# Editing a minibinder against an ArsR family regulator

The target was an ArsR family transcriptional regulator from Methanomicrobia, and the sequence used may represent just one domain of it.

Target sequence: MNSSLNDINYEKLEKLPPSAKLVFKTLEANGQMTQKDIIRETILPSRTVRYALNRLKEEKILLERFYFLDSRQSLYEIKRPMSNALAV

Starting minibinder, 91 residues: SAEREFRRKLERAERLKEEAKTMDKESSNRLIRKINVFTSYFLNEFRKYERLMREGKYKEAEKEHRKLMKLFQEFLDNVQRIIEEYRRRHQ

The binder met the target with its second and third helices. On the target's side, the site included a helical stretch carrying Pro18, Ser19, Lys21, Leu22 and Lys25, and a loop made of Ile43, Leu44 and Pro45, flanked by charged residues such as Glu41 and Arg47.

All the structures and binding effects described here came from computation, not measurement. Each variant made one edit to the working design, meaning the best design up to that point, and was compared with it.

## Lysine 67 to valine

For the lysine 67 to valine variant, the predicted strength of binding shrank. Lys67, on the binder's third helix, had rested against the target's Pro18. Valine might seem a natural partner for a proline ring, but it is shorter than lysine and less comfortable in a helix. The variant could not be placed reliably on the target, so either explanation remained a guess.

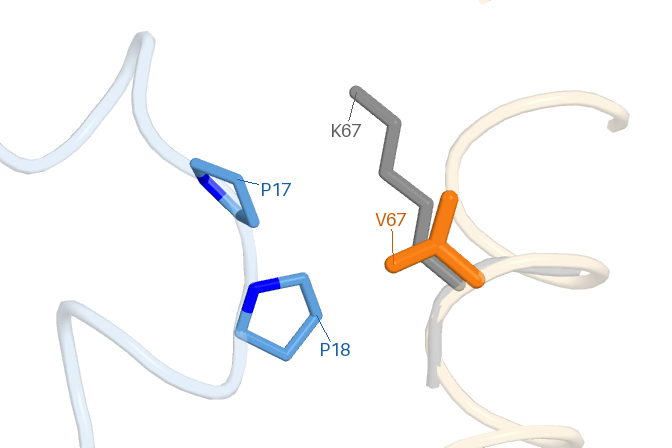
Lysine 67 to valine, with the old side chain in gray, the new one in orange, and target residues Pro17 and Pro18 in blue. In every panel, a dashed line is a polar contact in that particular model; the description keeps to bonds found in a majority of the models.

## Tyrosine 41 to isoleucine

The tyrosine 41 to isoleucine variant was expected to bind less avidly than the working design. From the binder's second helix, Tyr41 had hydrogen-bonded to the backbone of the target's Pro18 and leaned on Leu22 and Lys25. Isoleucine may have fitted that surface poorly, though there was no dependable bound structure to show how.

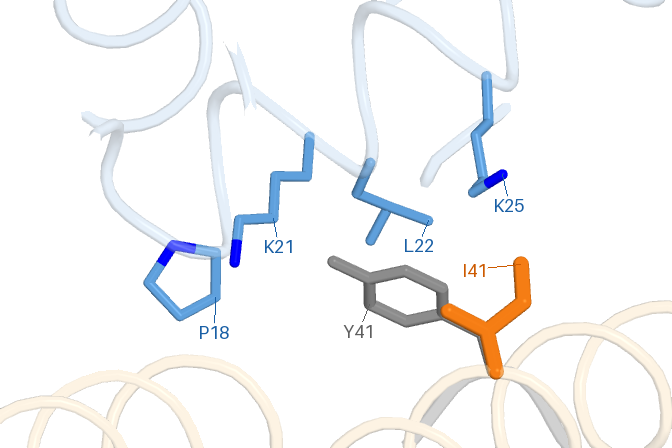
Tyrosine 41 to isoleucine, overlaid on the earlier design's pose, with target residues Pro18, Lys21, Leu22 and Lys25.

## Valine 79 to methionine

Changing valine 79 to methionine pushed predicted binding sharply downward. Val79 belonged to a group of third-helix residues gathered around the target's Ile43. The variant's placement was uncertain, but the longer methionine plausibly crowded a space suited to a compact side chain.

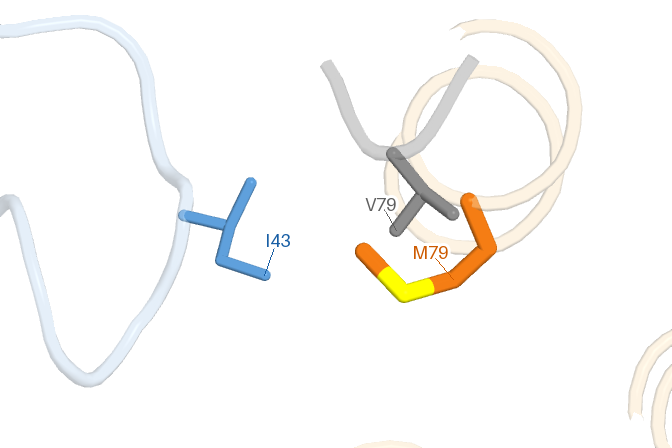
Valine 79 to methionine, beside the target's Ile43.

## Phenylalanine 75 to methionine

For the phenylalanine 75 to methionine variant, the computed affinity held about steady. Phe75, on the third helix, had touched the target's Ile43, whereas methionine reached Leu22 and Leu44. Other contacts shifted too, and the binder's Glu74 lost its hydrogen bond to the target's Thr48. Gains and losses seemed to cancel, and the edit was not kept.

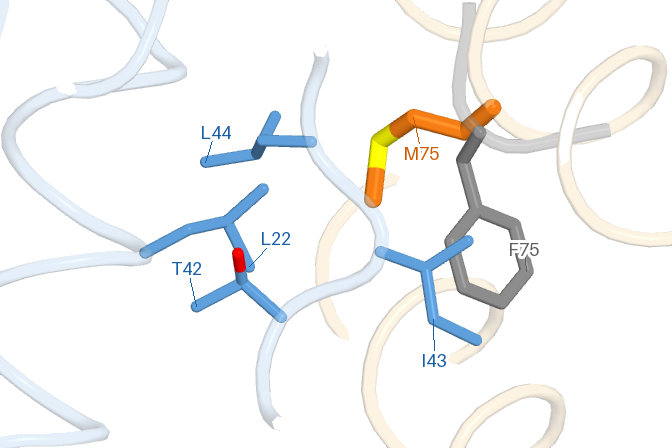
Phenylalanine 75 to methionine, among target residues Leu22, Thr42, Ile43 and Leu44.

## Phenylalanine 38 to tyrosine

In this binder, phenylalanine 38 to tyrosine reduced modelled binding. The ring of Phe38, on the second helix, had lain against the target's Leu22 and Thr42. Tyrosine adds only a hydroxyl, but burying one without a hydrogen-bond partner is costly. That may have happened here, although no trustworthy pose emerged.

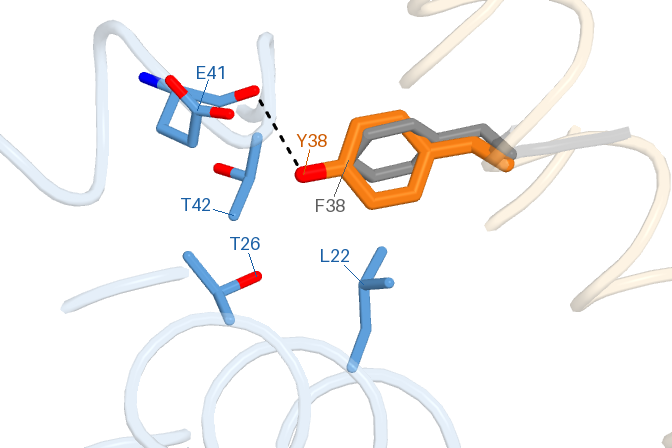
Phenylalanine 38 to tyrosine, with target residues Leu22, Thr26, Glu41 and Thr42.

## Leucine 71 to glycine

Leucine 71 to glycine was predicted to weaken binding greatly. From the third helix, Leu71 had spanned both parts of the site, touching the target's Pro18, Ser19 and Leu44. Glycine removes that nonpolar bridge and tends to loosen helices. Both effects could have contributed, and the variant had no convincing position on the target.

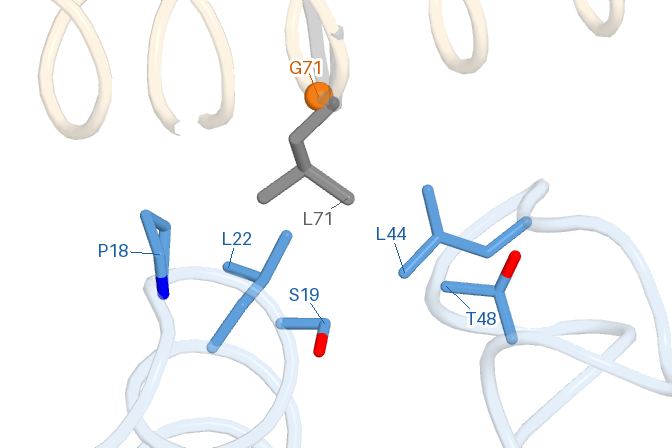
Leucine 71 to glycine, overlaid on the earlier design's pose, with target residues Pro18, Ser19, Leu22, Leu44 and Thr48.

## Tyrosine 41 to valine

With tyrosine 41 changed to valine, the predicted strength of binding grew. Valine kept the contact with the target's Lys25 but gave up Leu22 and the hydrogen bond to Pro18. The binder's Phe42 and Glu45 now met that proline, while a few contacts elsewhere lapsed, including the one made by the binder's Lys67.

Since the slightly larger isoleucine had fared worse, valine's small size may have let its neighbors settle against the target. The edit entered the working design.

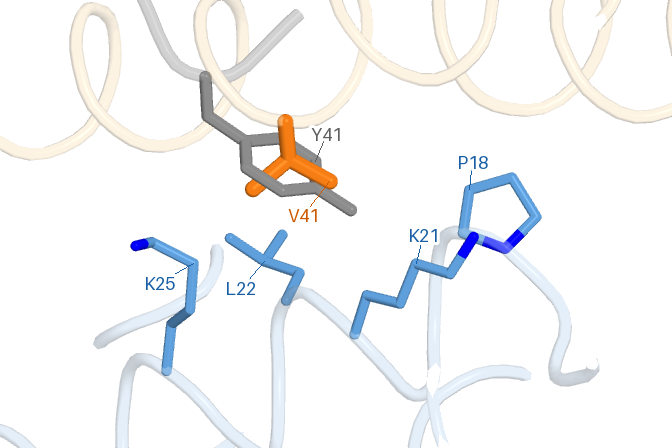
Tyrosine 41 to valine, with target residues Pro18, Lys21, Leu22 and Lys25.

## Lysine 48 to glutamate

The lysine 48 to glutamate variant was expected to bind far less avidly than the working design. Lys48, on the second helix, sat near the target's similarly charged Lys21, but it also hydrogen-bonded to the backbone of the target's Glu14. Glutamate only grazed Glu14. Losing the bond and bringing two acids together probably outweighed any relief from repulsion between the lysines.

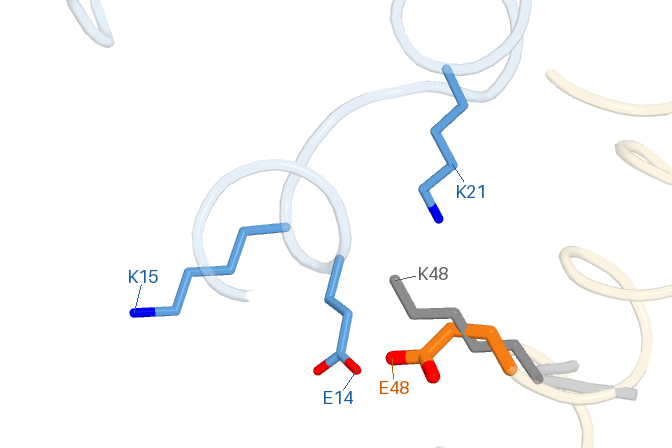
Lysine 48 to glutamate, near target residues Glu14, Lys15 and Lys21.

## Lysine 48 to leucine

Changing lysine 48 to leucine drove computed binding steeply downward, leaving no reliable pose. Leucine is uncharged, but its side chain cannot donate a hydrogen bond to the target's Glu14. Together with the glutamate result, this suggested that lysine was contributing something useful despite its positive neighbor.

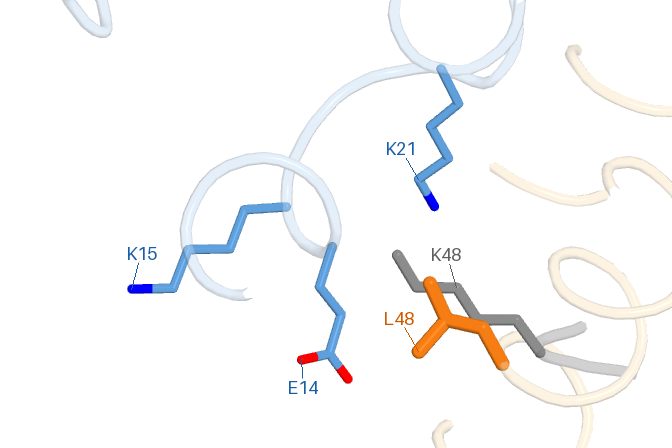
Lysine 48 to leucine, near target residues Glu14, Lys15 and Lys21.

## Lysine 67 to glutamate

For the lysine 67 to glutamate variant, the predicted affinity declined sharply. Lys67 had no persistent target contact in the working design, and glutamate merely brushed the target's Pro17. The wider interface rearranged: despite some new contacts, the binder's Phe42 and Leu68 left the target's Pro18, and Val79 left Ile43. The charge reversal may have shifted how the binder sat, but the local contacts did not explain so large a drop.

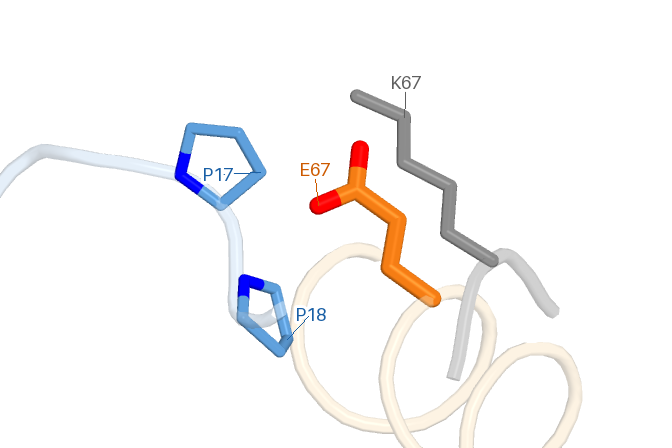
Lysine 67 to glutamate, beside target residues Pro17 and Pro18.

## Phenylalanine 75 to alanine

In this binder, phenylalanine 75 to alanine greatly boosted modelled binding. The ring had pressed on the target's Ile43, while alanine hardly reached Ile43 or Leu44. The gains appeared on the binder's second helix, where Phe38 met the target's Ile43, Val41 met Lys21, and Phe42 met Leu22.

The bulky ring may have been holding the surfaces apart. Methionine, tried in the earlier background, was perhaps still too large to free that space. Alanine was carried forward.

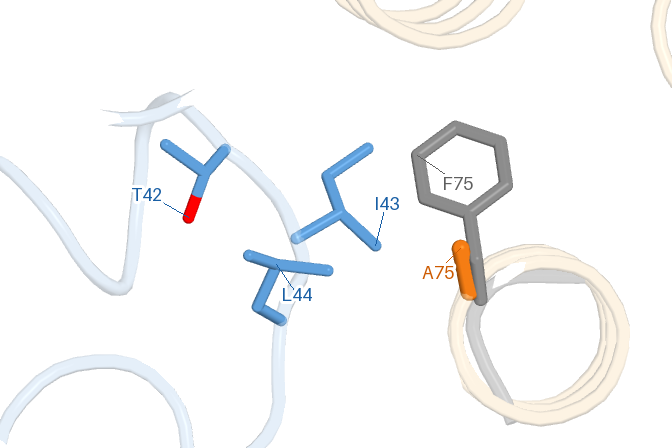
Phenylalanine 75 to alanine, with target residues Thr42, Ile43 and Leu44.

## Glutamate 64 to leucine

Glutamate 64 to leucine was predicted to strengthen binding. Glu64, on the third helix, had made no lasting contact, whereas leucine settled against the target's Pro18. The binder's Lys48 also gained a salt bridge to the target's Glu14. Covering more of the nonpolar proline ring likely helped, and this edit joined the working design.

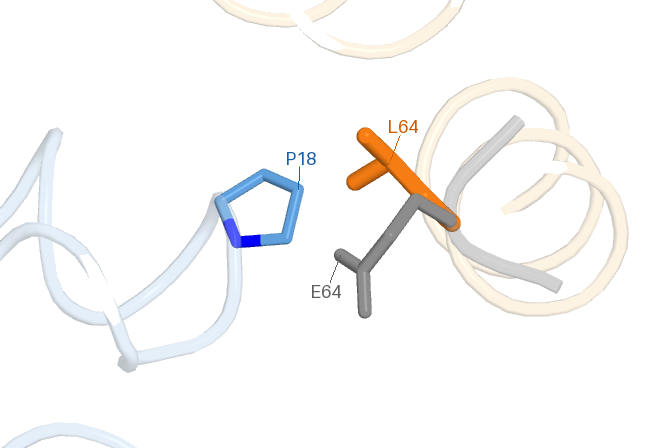
Glutamate 64 to leucine, beside the target's Pro18.

## Lysine 34 to valine

For the lysine 34 to valine variant, the computed strength of binding shrank dramatically. Valine preserved this second-helix position's packing against the target's Glu41 and Ile43, but not its hydrogen bond to the backbone of Arg40. The binder's Arg30 picked up such a bond, yet its Arg33 lost a salt bridge to Glu41, and its Glu74 and Ile82 lost packing against the target's loop. Lysine's long reach and polar tip seemed to anchor this end of the interface.

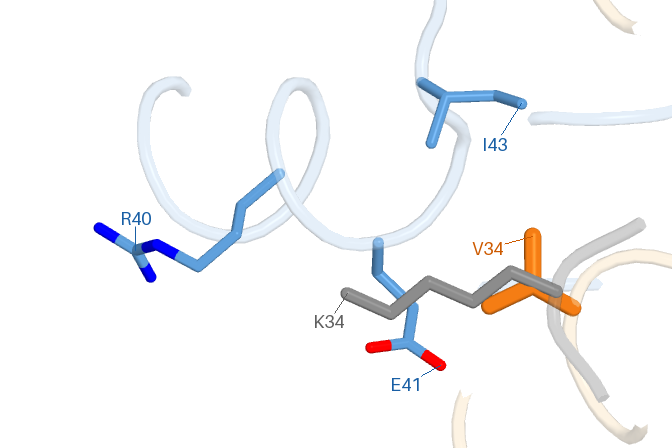
Lysine 34 to valine, with target residues Arg40, Glu41 and Ile43.

## Phenylalanine 42 to alanine

The phenylalanine 42 to alanine variant was expected to bind much less avidly than the working design. Phe42 had covered the target's Leu22, and alanine made no stable contact. The binder's Phe38 and Ile82 also lost the target's Ile43, although Ala75 gained it. Unlike the ring at position 75, this one apparently filled space that needed filling.

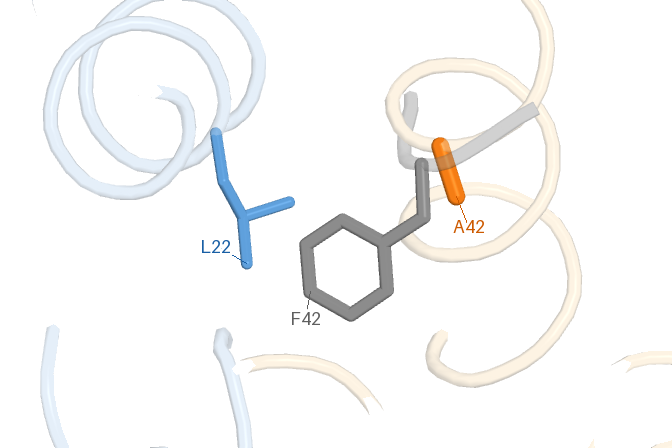
Phenylalanine 42 to alanine, beside the target's Leu22.

## Isoleucine 82 to leucine

Changing isoleucine 82 to leucine moved predicted binding essentially nowhere. Ile82, on the third helix, had rested on the target's Ile43, which leucine only skimmed. Close packing here appeared to matter little, and the working design kept isoleucine.

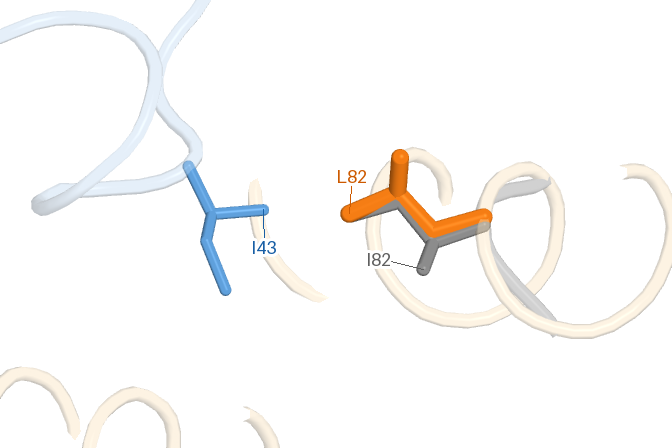
Isoleucine 82 to leucine, beside the target's Ile43.

## Arginine 33 to glutamate

For the arginine 33 to glutamate variant, the modelled affinity stayed roughly level. The second-helix arginine had formed a salt bridge with the target's Glu41, and glutamate found no regular partner. Salt bridges exposed to water often contribute little, which might explain the tolerance. The edit was not adopted.

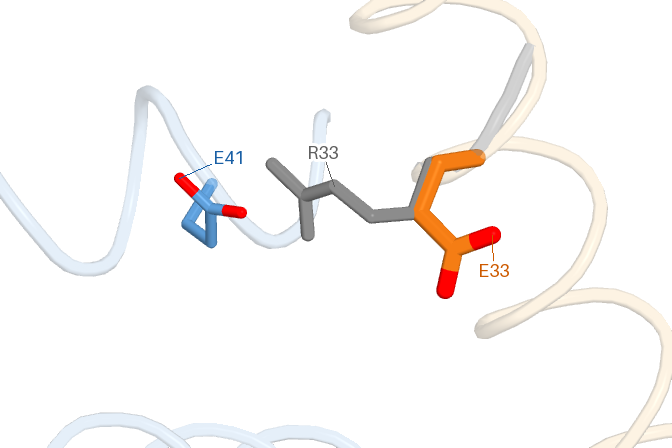
Arginine 33 to glutamate, beside the target's Glu41.

## The final design

The best design overall combined tyrosine 41 to valine, phenylalanine 75 to alanine and glutamate 64 to leucine. It was predicted to bind far better than the start, with a confidently modelled interface.

Final sequence: SAEREFRRKLERAERLKEEAKTMDKESSNRLIRKINVFTSVFLNEFRKYERLMREGKYKEAEKLHRKLMKLFQEALDNVQRIIEEYRRRHQ

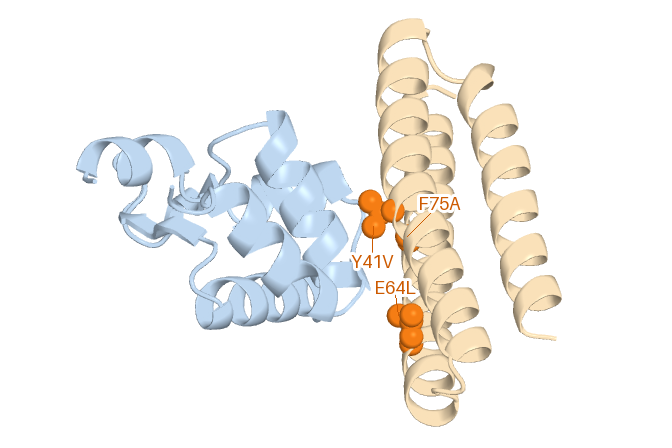
The whole final complex, with the target in pale blue, the binder in pale orange, and side chains that differ from the start as orange spheres.

## What this target wants from a binder

The predictions favored a closely fitted nonpolar surface over the target's Pro18, Leu22, Ile43 and Leu44. On the binder, that meant substantial hydrophobic side chains at Phe38, Phe42, Leu64 and Leu71, interspersed with small ones at Val41, Ala75 and Val79. They also favored lysines at binder positions 34 and 48, which could hydrogen-bond to the target's backbone at Arg40 and Glu14. Lysine was preferred at position 67 too, for less clear reasons, while positions 33 and 82 tolerated the edits tried.

The predictions argued against adding bulk at binder positions 41, 75 and 79, stripping it from 42 or 71, adding a hydroxyl at 38, or replacing the anchoring lysines with side chains unable to donate a hydrogen bond.